# Side-chain swaps in a minibinder against a Pirellulaceae VRR-NUC domain-containing protein

The surface that the binder covers on its target, a VRR-NUC domain-containing protein from Pirellulaceae, is a stretch of β-strands bordered by loops and short helical segments. It mixes exposed nonpolar side chains with charged ones, most of them acidic.

Target sequence: MFRFNVSVHARPRSMQLGPIVAIRGLRLQTLSVSPAALGEPMGASFEVAQSHLNELPRMFFEPDGSFVWVGEVGDLKPWQVDGVVYDRNASLHVVEMKGSCSETAFDTLLSAFGWPGTDLIFQLTDEGVFIDEGEFRRFAVVR

Starting design, an 84-residue minibinder: SLLEALDALTDRLRGVYKQKSAELAKAPGVSEEAKERMKRARQVLSDIKLIVIEMEMMPNEGPEEKLEEIRELVEEFNRLISAQ

Co-folded model of the target and the binder:
């Protein structure tokens, strides 16, 4: 089970390692990302992401790019993901997501945004740091 | 705080967008120009979001230039939503 509050971005061409930080008892290798390096395309258009997500059961995708994906009734652990996709120049540039889901469900969401063809980085919204996918998956795990 | 106010602004603009989108879905014969304006309005929200992210990344910088950029984008959003 993953729990998260993140902004998802395409991995910039130019970035460096940032400081290692301790968050909730976990040491995370951060990324030093300049604002100018953000906004690269994520490898999916709004329409492609919309089409992909709308095929999912219990996915509610709105014309403004907001979505809610709800776990099946009777699941042992109820889950929900709230998000917003943002696009520019025929491509997604940022996806916000908050909630919880299985790792498989998380992979399904990322695939709608161009993953794994496009490398992604993750800004932890509450902490304000950027981390790569591997560090994010270590951070997002809940018991 | 300023970032909380910007989040609330963004939520309000998405609400306006959602309402306009619902009106167009009920209207007969929506023009291609109206559809393109809605697409651009959604993309203006994306531009605002990127600026807010930049402000979060650079908390030691004065916000005045970024707020002016956001103000201009809000005006553009409103023009796009209000157009015939």
């Amino acid at each position: 089970m993953f729990r998260f509050n993140v902004s998802v971005h395409a991995r910039p061409r130019s970035m460096q390692l940032g400081p290692i930080v301790a968050i909730r008892g976990l040491r995370l290798q951060t990324l030093s990302v300049s604002p100018a390096a953000l906004g690269e395309p994520m490898g999916a258009s709004f329409e492609v992401a919309q089409s992909h997500l709308n095929e999912l059961p219990r996915m509610f995708f709105e014309p403004d790019g907001s979505f809610v994906w709800v776990g099946e009734v009777g699941d042992l652990k109820p889950w929900q993901v709230d998000g917003v996709v943002y696009d520019r120049n025929a491509s997604l540039h940022v996806v916000e997501m908050k909630g919880s889901c299985s790792e498989t469900a998380f992979d399904t969401l990322l695939s709608a945004f161009g993953w794994p063809g496009t490398d992604l980085i993750f800004q932890l919204t509450d902490e304000g740091v950027f981390i790569d996918e591997g560090e994010f998956r270590r951070f997002a795990v809940v018991r | 705080s300023l970032l909380e106010a910007l989040d609330a602004l963004t939520d309000r603009l998405r609400g306006v967008y959602k309402q306009k989108s619902a009106e167009l879905a009920k209207a007969p014969g929506v023009s291609e120009e109206a559809k393109e304006r809605m697409k651009r309005a959604r993309q203006v929200l994306s531009d605002i979001k990127l600026i807010v992210i930049e402000m979060e990344m650079m908390p030691n910088e004065g916000p005045e230039e970024k707020l002016e950029e956001i103000r201009e984008l809000v005006e553009e959003f409103n023009r796009l939503i209000s157009a015939q």

The binder's first helix lies over the target's Glu62, Pro63 and Asp64 and reaches Val84 and Tyr86. Its second helix crosses the target's strand residues Tyr86, Asp87, Arg88, Val94 and Glu96, and ends at a nonpolar patch around Pro35, Leu38 and Phe130.

All structures and binding effects described here come from computation, not measurement. Each trial applies swaps to the best design so far, called the template, and is judged against it. Swaps always refer to binder positions.

## Trial 1: S21I and R42L

In the starting binder, Ser21 rests on the target's Pro63, while Arg42 lies against the target's Phe46 and forms a salt bridge with Asp87. With S21I and R42L, the design is a far poorer predicted binder. It cannot be placed reliably on the target, possibly because leucine cannot replace the charge pair, although the two swaps are not separated.

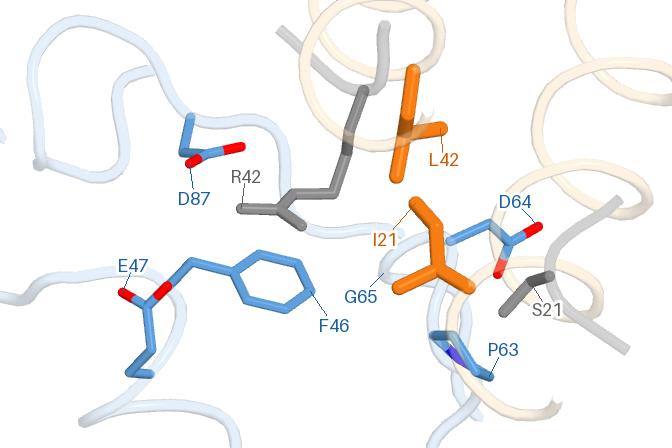
R42L and S21I laid onto the earlier design's pose, with old side chains gray, new ones orange and target residues, including Phe46, Pro63 and Asp87, blue. The close-ups each come from a single predicted structure, whose polar contacts are dashed; only those that persist from model to model count as bonds in the text.

## Trial 2: T10V and K18R

T10V replaces a threonine that grazes the target's Tyr86, and K18R a lysine lying against its Glu62. The variant outperforms the starting design in silico and becomes the template. Val10 remains at the margin, whereas Arg18 adds a salt bridge to the target's Asp64 and a hydrogen bond to Ser66. Either swap could account for the gain.

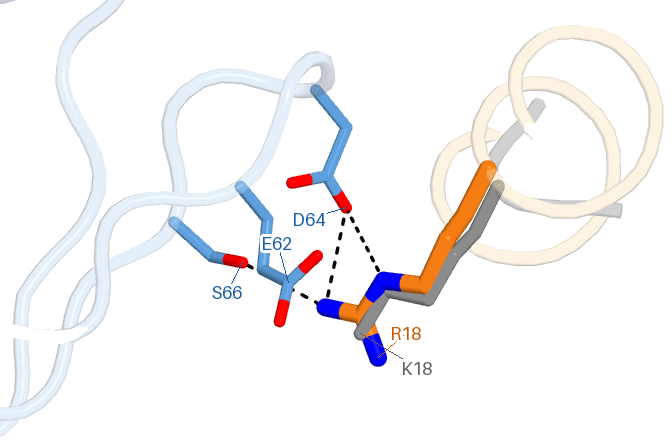
K18R beside the target's Glu62, Asp64 and Ser66.

## Trial 3: R14Q and M58I

The binder's Arg14 touches the target's Asp64 and Val84 and hydrogen-bonds to Tyr86, and its loop residue Met58 meets the target's Pro35. After R14Q and M58I, the design is expected to be a much weaker binder. Gln14 only brushes the arginine's partners and Ile58 keeps no lasting contact, so both may be too short.

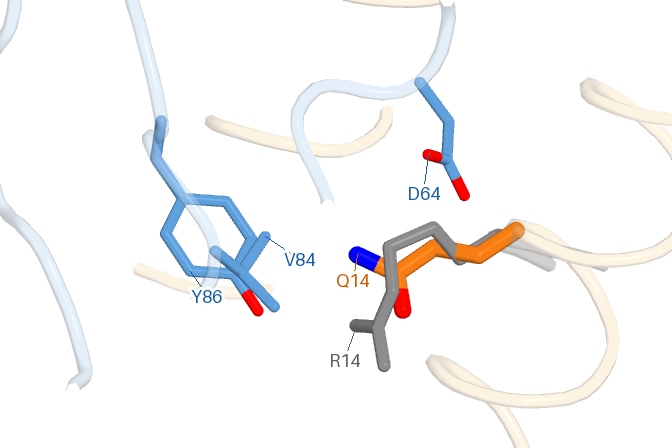
R14Q with the target's Asp64, Val84 and Tyr86.

## Trial 4: Y17E and K49Q

Y17E replaces a ring that covers the target's Pro63 and Asp64, and K49Q a lysine that lies along its Tyr86 and pairs with Glu96. This variant underperforms by a wide margin in silico, and its placement is uncertain. Adding a negative charge and removing a positive one probably both sit badly with this acidic surface.

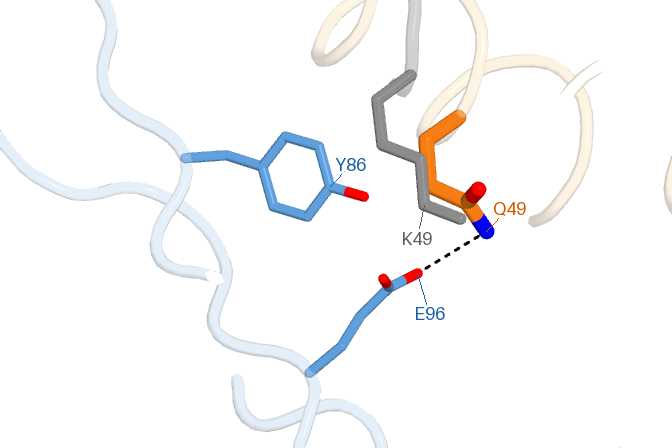
K49Q with the target's Tyr86 and Glu96.

## Trial 5: R18K

R18K returns lysine to the position where arginine contacts the target's Glu62, Asp64 and Ser66. Predicted binding is essentially unchanged, and the template keeps Arg18. The lysine forms a salt bridge with the target's Glu62, suggesting that either basic residue serves. Since this variant differs from the start only by T10V, it also hints that the valine contributes in trial 2, although its contacts do not show how.

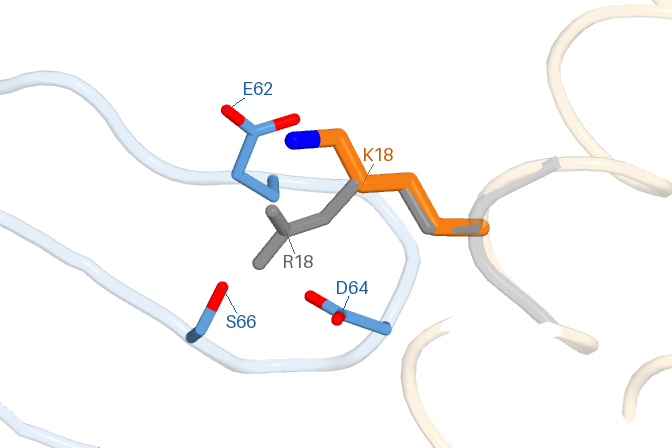
R18K near the target's Glu62, Asp64 and Ser66.

## Trial 6: Q43T and K49W

On the second helix, Q43T alters a neighbor of the target's Arg88, and K49W the lysine paired with its Glu96. The result is a much poorer predicted binder. Thr43 still meets Arg88, and Trp49 spreads over the target's Ser7, His9, Tyr86 and Val94 and hydrogen-bonds to Glu96. However, the salt bridge is gone and the binder's Ile53 leaves the target's Val94, losses that broader contact apparently cannot repay.

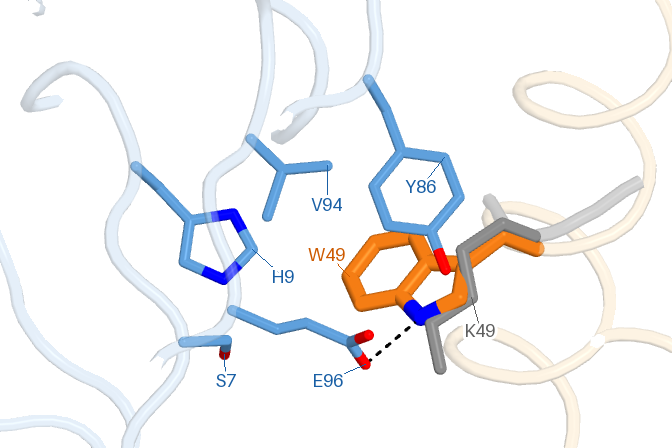
K49W among the target's Ser7, His9, Tyr86, Val94 and Glu96.

## Trial 7: Y17N and R42I

The template's Tyr17 covers the target's Pro63 and Asp64, while its Arg42 lies on the target's Phe46 and bridges to Glu47 and Asp87. With Y17N and R42I, the design underperforms heavily in silico. No dependable binding geometry emerges, plausibly because an aromatic contact and the charge pairing disappear together.

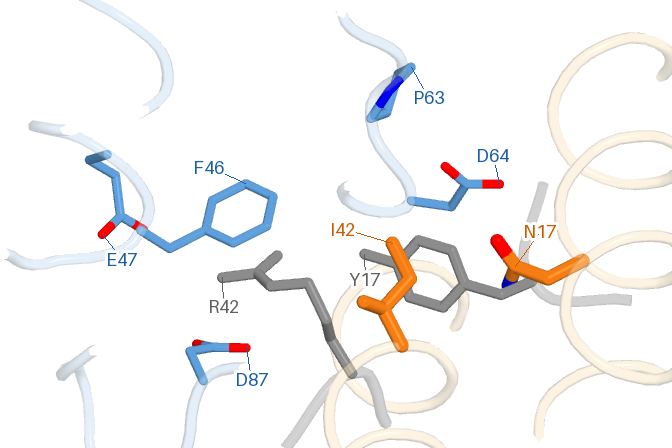
R42I and Y17N with the target's Phe46, Glu47, Pro63, Asp64 and Asp87.

## Trial 8: R14W and D47R

R14W replaces the arginine that hydrogen-bonds to the target's Tyr86, and D47R the aspartate paired with its Arg88. The variant is expected to be a far weaker binder, and its position on the target is unresolved. The new arginine may repel Arg88, and the rigid tryptophan may not fit where a flexible chain does.

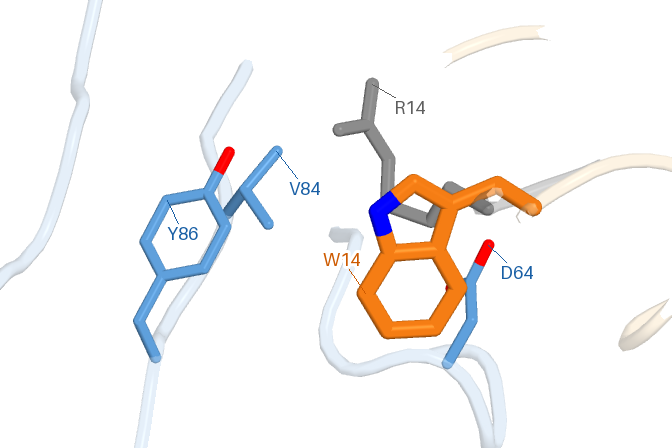
R14W beside the target's Asp64, Val84 and Tyr86.

## Trial 9: D7Q

D7Q neutralizes a first-helix aspartate that has no persistent contact with the target. The design performs on a par with the template in silico and is not kept. Gln7 only skims the target's Glu96, so the position is probably too peripheral for this swap to matter.

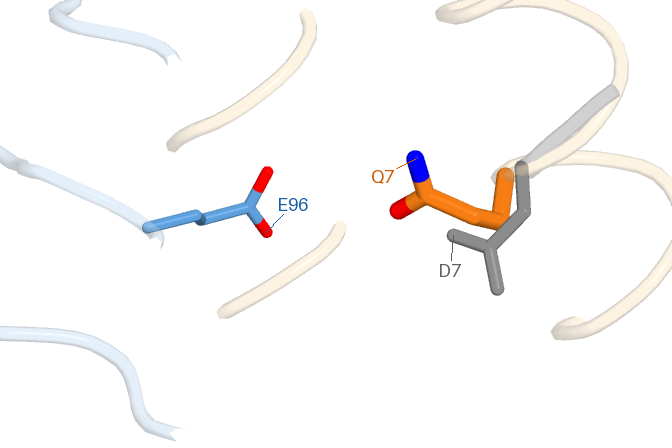
D7Q and the target's Glu96.

## Trial 10: R42K

R42K preserves the positive charge facing the target's Phe46, Glu47 and Asp87. This single swap yields a far poorer predicted binder. Lys42 touches the target's Phe46 and Asp64 and still pairs with Asp87, but no longer with Glu47. Charge alone therefore seems insufficient: arginine's flat guanidinium group can lie against a ring and share hydrogen bonds among carboxylates more readily than lysine's amine.

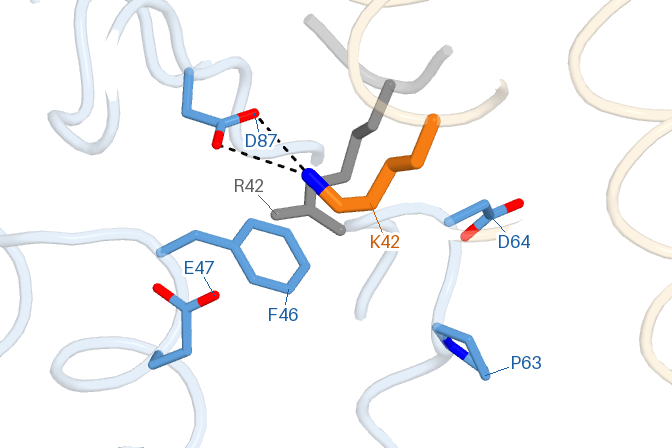
R42K among the target's Phe46, Glu47, Asp64 and Asp87.

## Trial 11: R14M and R18Y

R14M replaces the arginine bonded to the target's Tyr86, and R18Y the one bonded to its Asp64 and Ser66. In silico, the variant greatly underperforms the template. Met14 still touches the target's Asp64 and Val84, and Tyr18 lies along Glu62 to Asp64, but the hydrogen bonds and salt bridge vanish. Filling space seems not to be enough at this acidic patch.

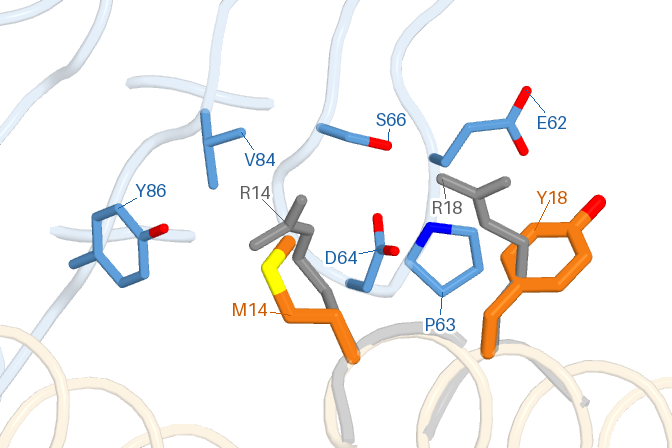
R18Y and R14M with the target's Glu62, Asp64, Ser66, Val84 and Tyr86.

## Trial 12: R42E and S46T

R42E reverses the charge facing the target's Glu47 and Asp87. S46T adds a methyl group to a serine that sits against the target's Tyr86 and hydrogen-bonds to the Asp87 backbone. The design is expected to be a much weaker binder and has no reliable placement. Charge repulsion is a likely cause, which leaves the effect of threonine unknown.

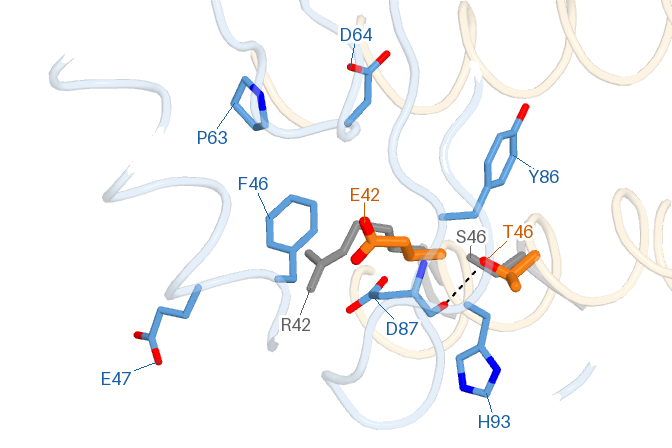
R42E and S46T near the target's Phe46, Glu47, Tyr86 and Asp87.

## Trial 13: D47E

D47E lengthens by one methylene the binder's acidic partner for the target's Arg88. The variant is a better predicted binder and becomes the template. The salt bridge persists, and Arg88 now also meets the binder's Leu50 and pairs with its Glu54, although some contacts lapse, including that of the binder's Gln43. The longer side chain may let Arg88 settle more favorably against the second helix.

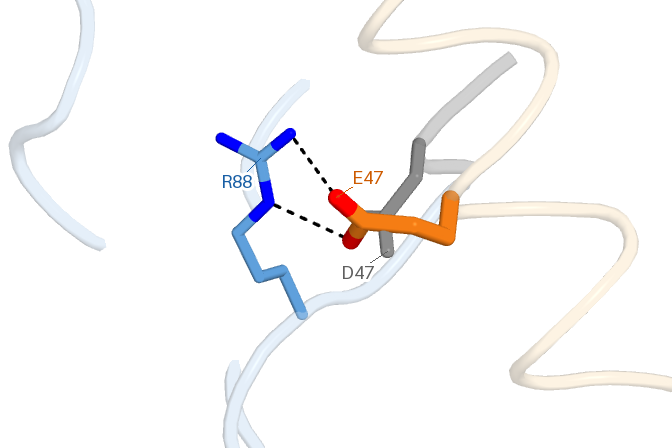
D47E with the target's Arg88.

## Trial 14: L50Q

L50Q puts a polar residue where leucine contacts the target's Tyr86, Arg88, His93 and Val94. Predicted binding stays about level, and Leu50 is retained. Gln50 hydrogen-bonds to the target's His93, which may offset the lost nonpolar contact.

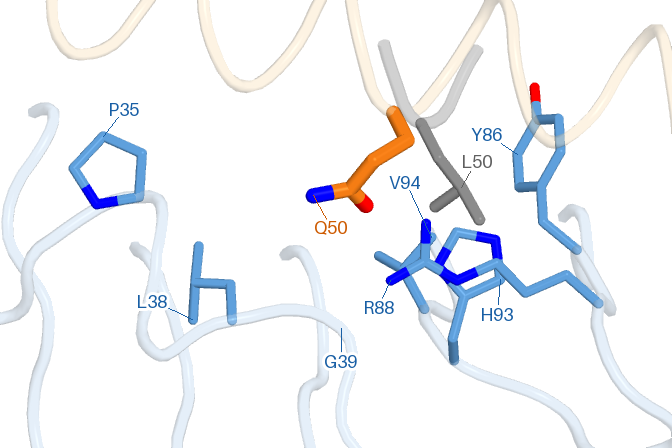
L50Q among the target's Tyr86, Arg88, His93 and Val94.

## Trial 15: Q43H and L50E

Q43H changes a glutamine now without a regular target partner, and L50E makes the same leucine acidic. The design neither outperforms nor underperforms appreciably in silico, so the template stands. His43 hydrogen-bonds to the target's Asp87, while Glu50 pairs with its Arg88 and bonds to His93. Polar contacts again appear to substitute for nonpolar ones without net benefit.

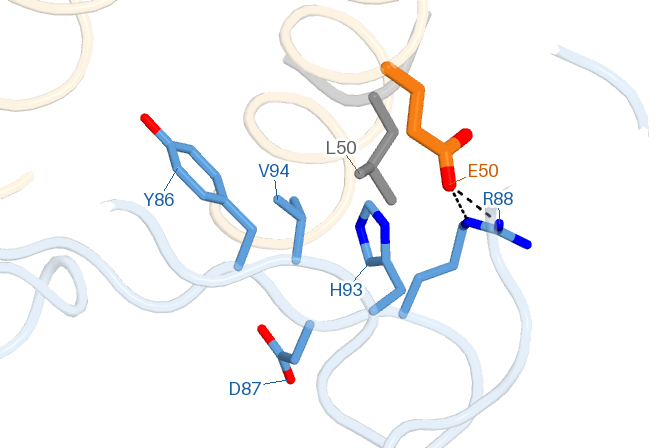
L50E beside the target's Tyr86, Arg88, His93 and Val94.

## Trial 16: R42Y and S46K

R42Y and S46K replace the arginine and serine that hold the target's Asp87 through a salt bridge and hydrogen bonds. The outcome is a far poorer predicted binder, with no trustworthy model of the complex. Tyrosine cannot supply the charge, and lysine may be too large for the serine's close approach to the target backbone.

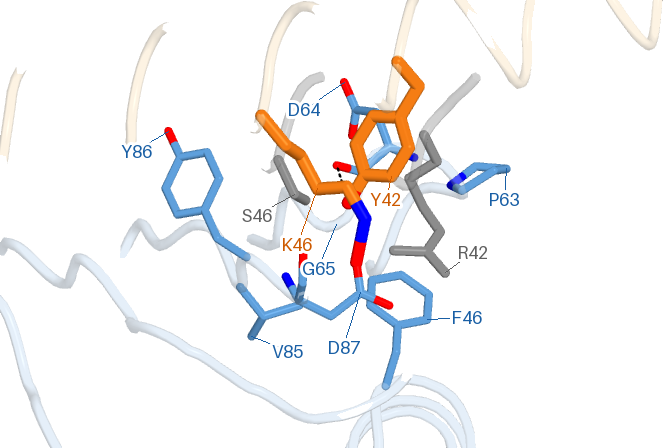
R42Y and S46K with the target's Phe46, Asp64, Tyr86 and Asp87.

## Trial 17: S21T

S21T slightly enlarges the serine resting on the target's Pro63. The variant is expected to bind about as well as the template and is not adopted. Thr21 makes the same contact, so there appears to be room for a methyl group but little reward for it.

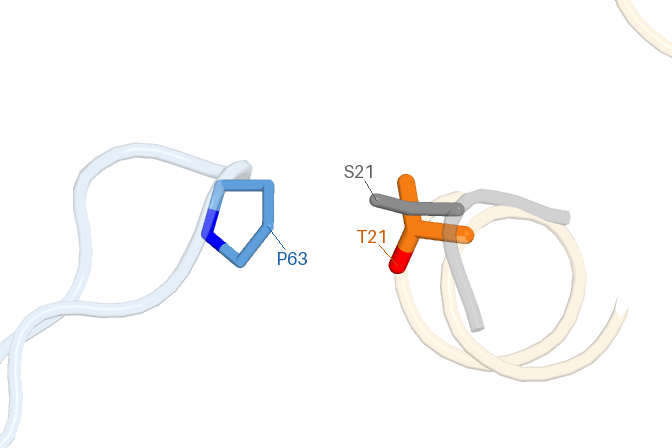
S21T against the target's Pro63.

## Trial 18: R14S and L50R

R14S shortens the residue spanning the target's Asp64, Val84 and Tyr86, and L50R replaces the leucine beside its Arg88. The design underperforms severely in silico and cannot be positioned with confidence. Serine probably cannot reach the old partners, and Arg50, unlike glutamine or glutamate, may repel the target's Arg88.

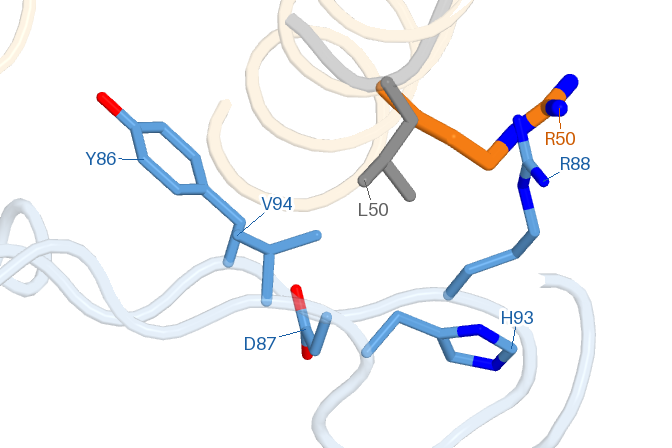
L50R laid onto the earlier design's pose, near the target's Tyr86, Arg88, His93 and Val94.

## Trial 19: R18K and E61G

R18K exchanges the arginine bonded to the target's Asp64 and Ser66, and E61G removes a loop side chain with no stable target contact. The variant outperforms the template in silico, and both swaps are kept. Lys18 pairs with the target's Glu62 and Asp64 and bonds to Ser66, while the binder's Arg14 gains a salt bridge to Asp64. This fuller network may help, as may a more flexible, less acidic loop. R18K alone is neutral on the earlier template, and neither swap can be credited separately here.

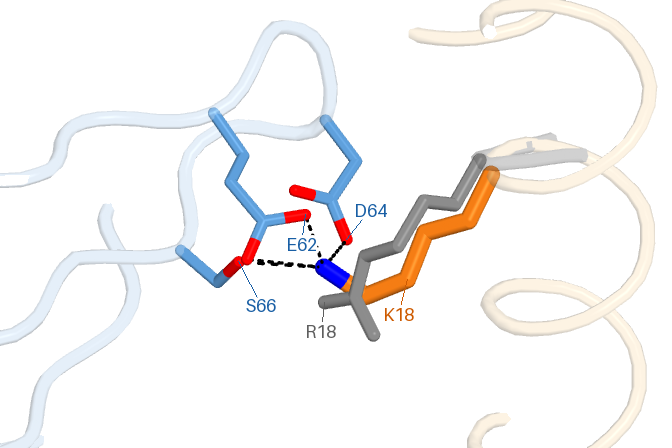
R18K with the target's Glu62, Asp64 and Ser66.

## The resulting design and what the target favors

The best design overall comes from trial 19: SLLEALDALVDRLRGVYKQKSAELAKAPGVSEEAKERMKRARQVLSEIKLIVIEMEMMPNGGPEEKLEEIRELVEEFNRLISAQ

It differs from the start by T10V, D47E and E61G, position 18 having returned to lysine. It is a far better predicted binder than the starting design, and its interface is modelled with confidence.

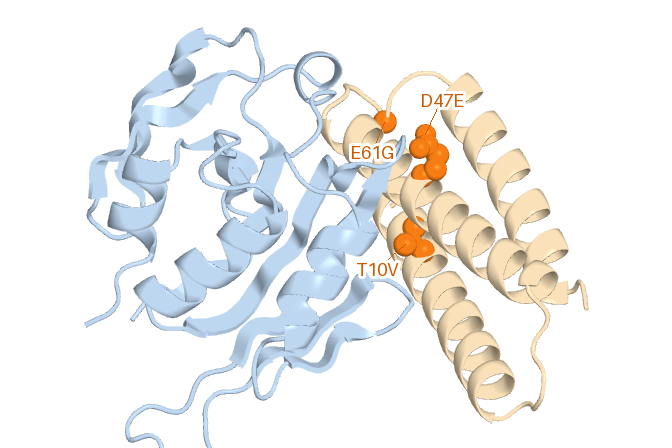
The whole final complex, with the target pale blue, the binder pale orange and side chains that differ from the start as orange spheres.

The predictions favor basic binder residues opposite the target's acids. The clearest case is Arg42, facing the target's Phe46 and Asp87, where even lysine is a poor substitute. The binder's Arg14, by the target's Asp64 and Tyr86, and its Lys49, by Glu96, also appear important, although each is replaced only alongside another swap. The same caution applies to aromatic Tyr17 over the target's Pro63 and small Ser46 against its Asp87 backbone. Binder position 18 accepts lysine or arginine.

Around the target's Arg88, the preferred charge is reversed. Glutamate is favored over aspartate at binder position 47, with Glu54 as a further partner, and position 50 tolerates leucine, glutamine or glutamate. The binder's nonpolar Ile53, Met57 and Met58 cover the target's Val94 and the Pro35 patch, though their individual contributions are untested. The predictions argue against placing like charges face to face, shortening the long basic side chains, or trading their salt bridges and hydrogen bonds for nonpolar bulk.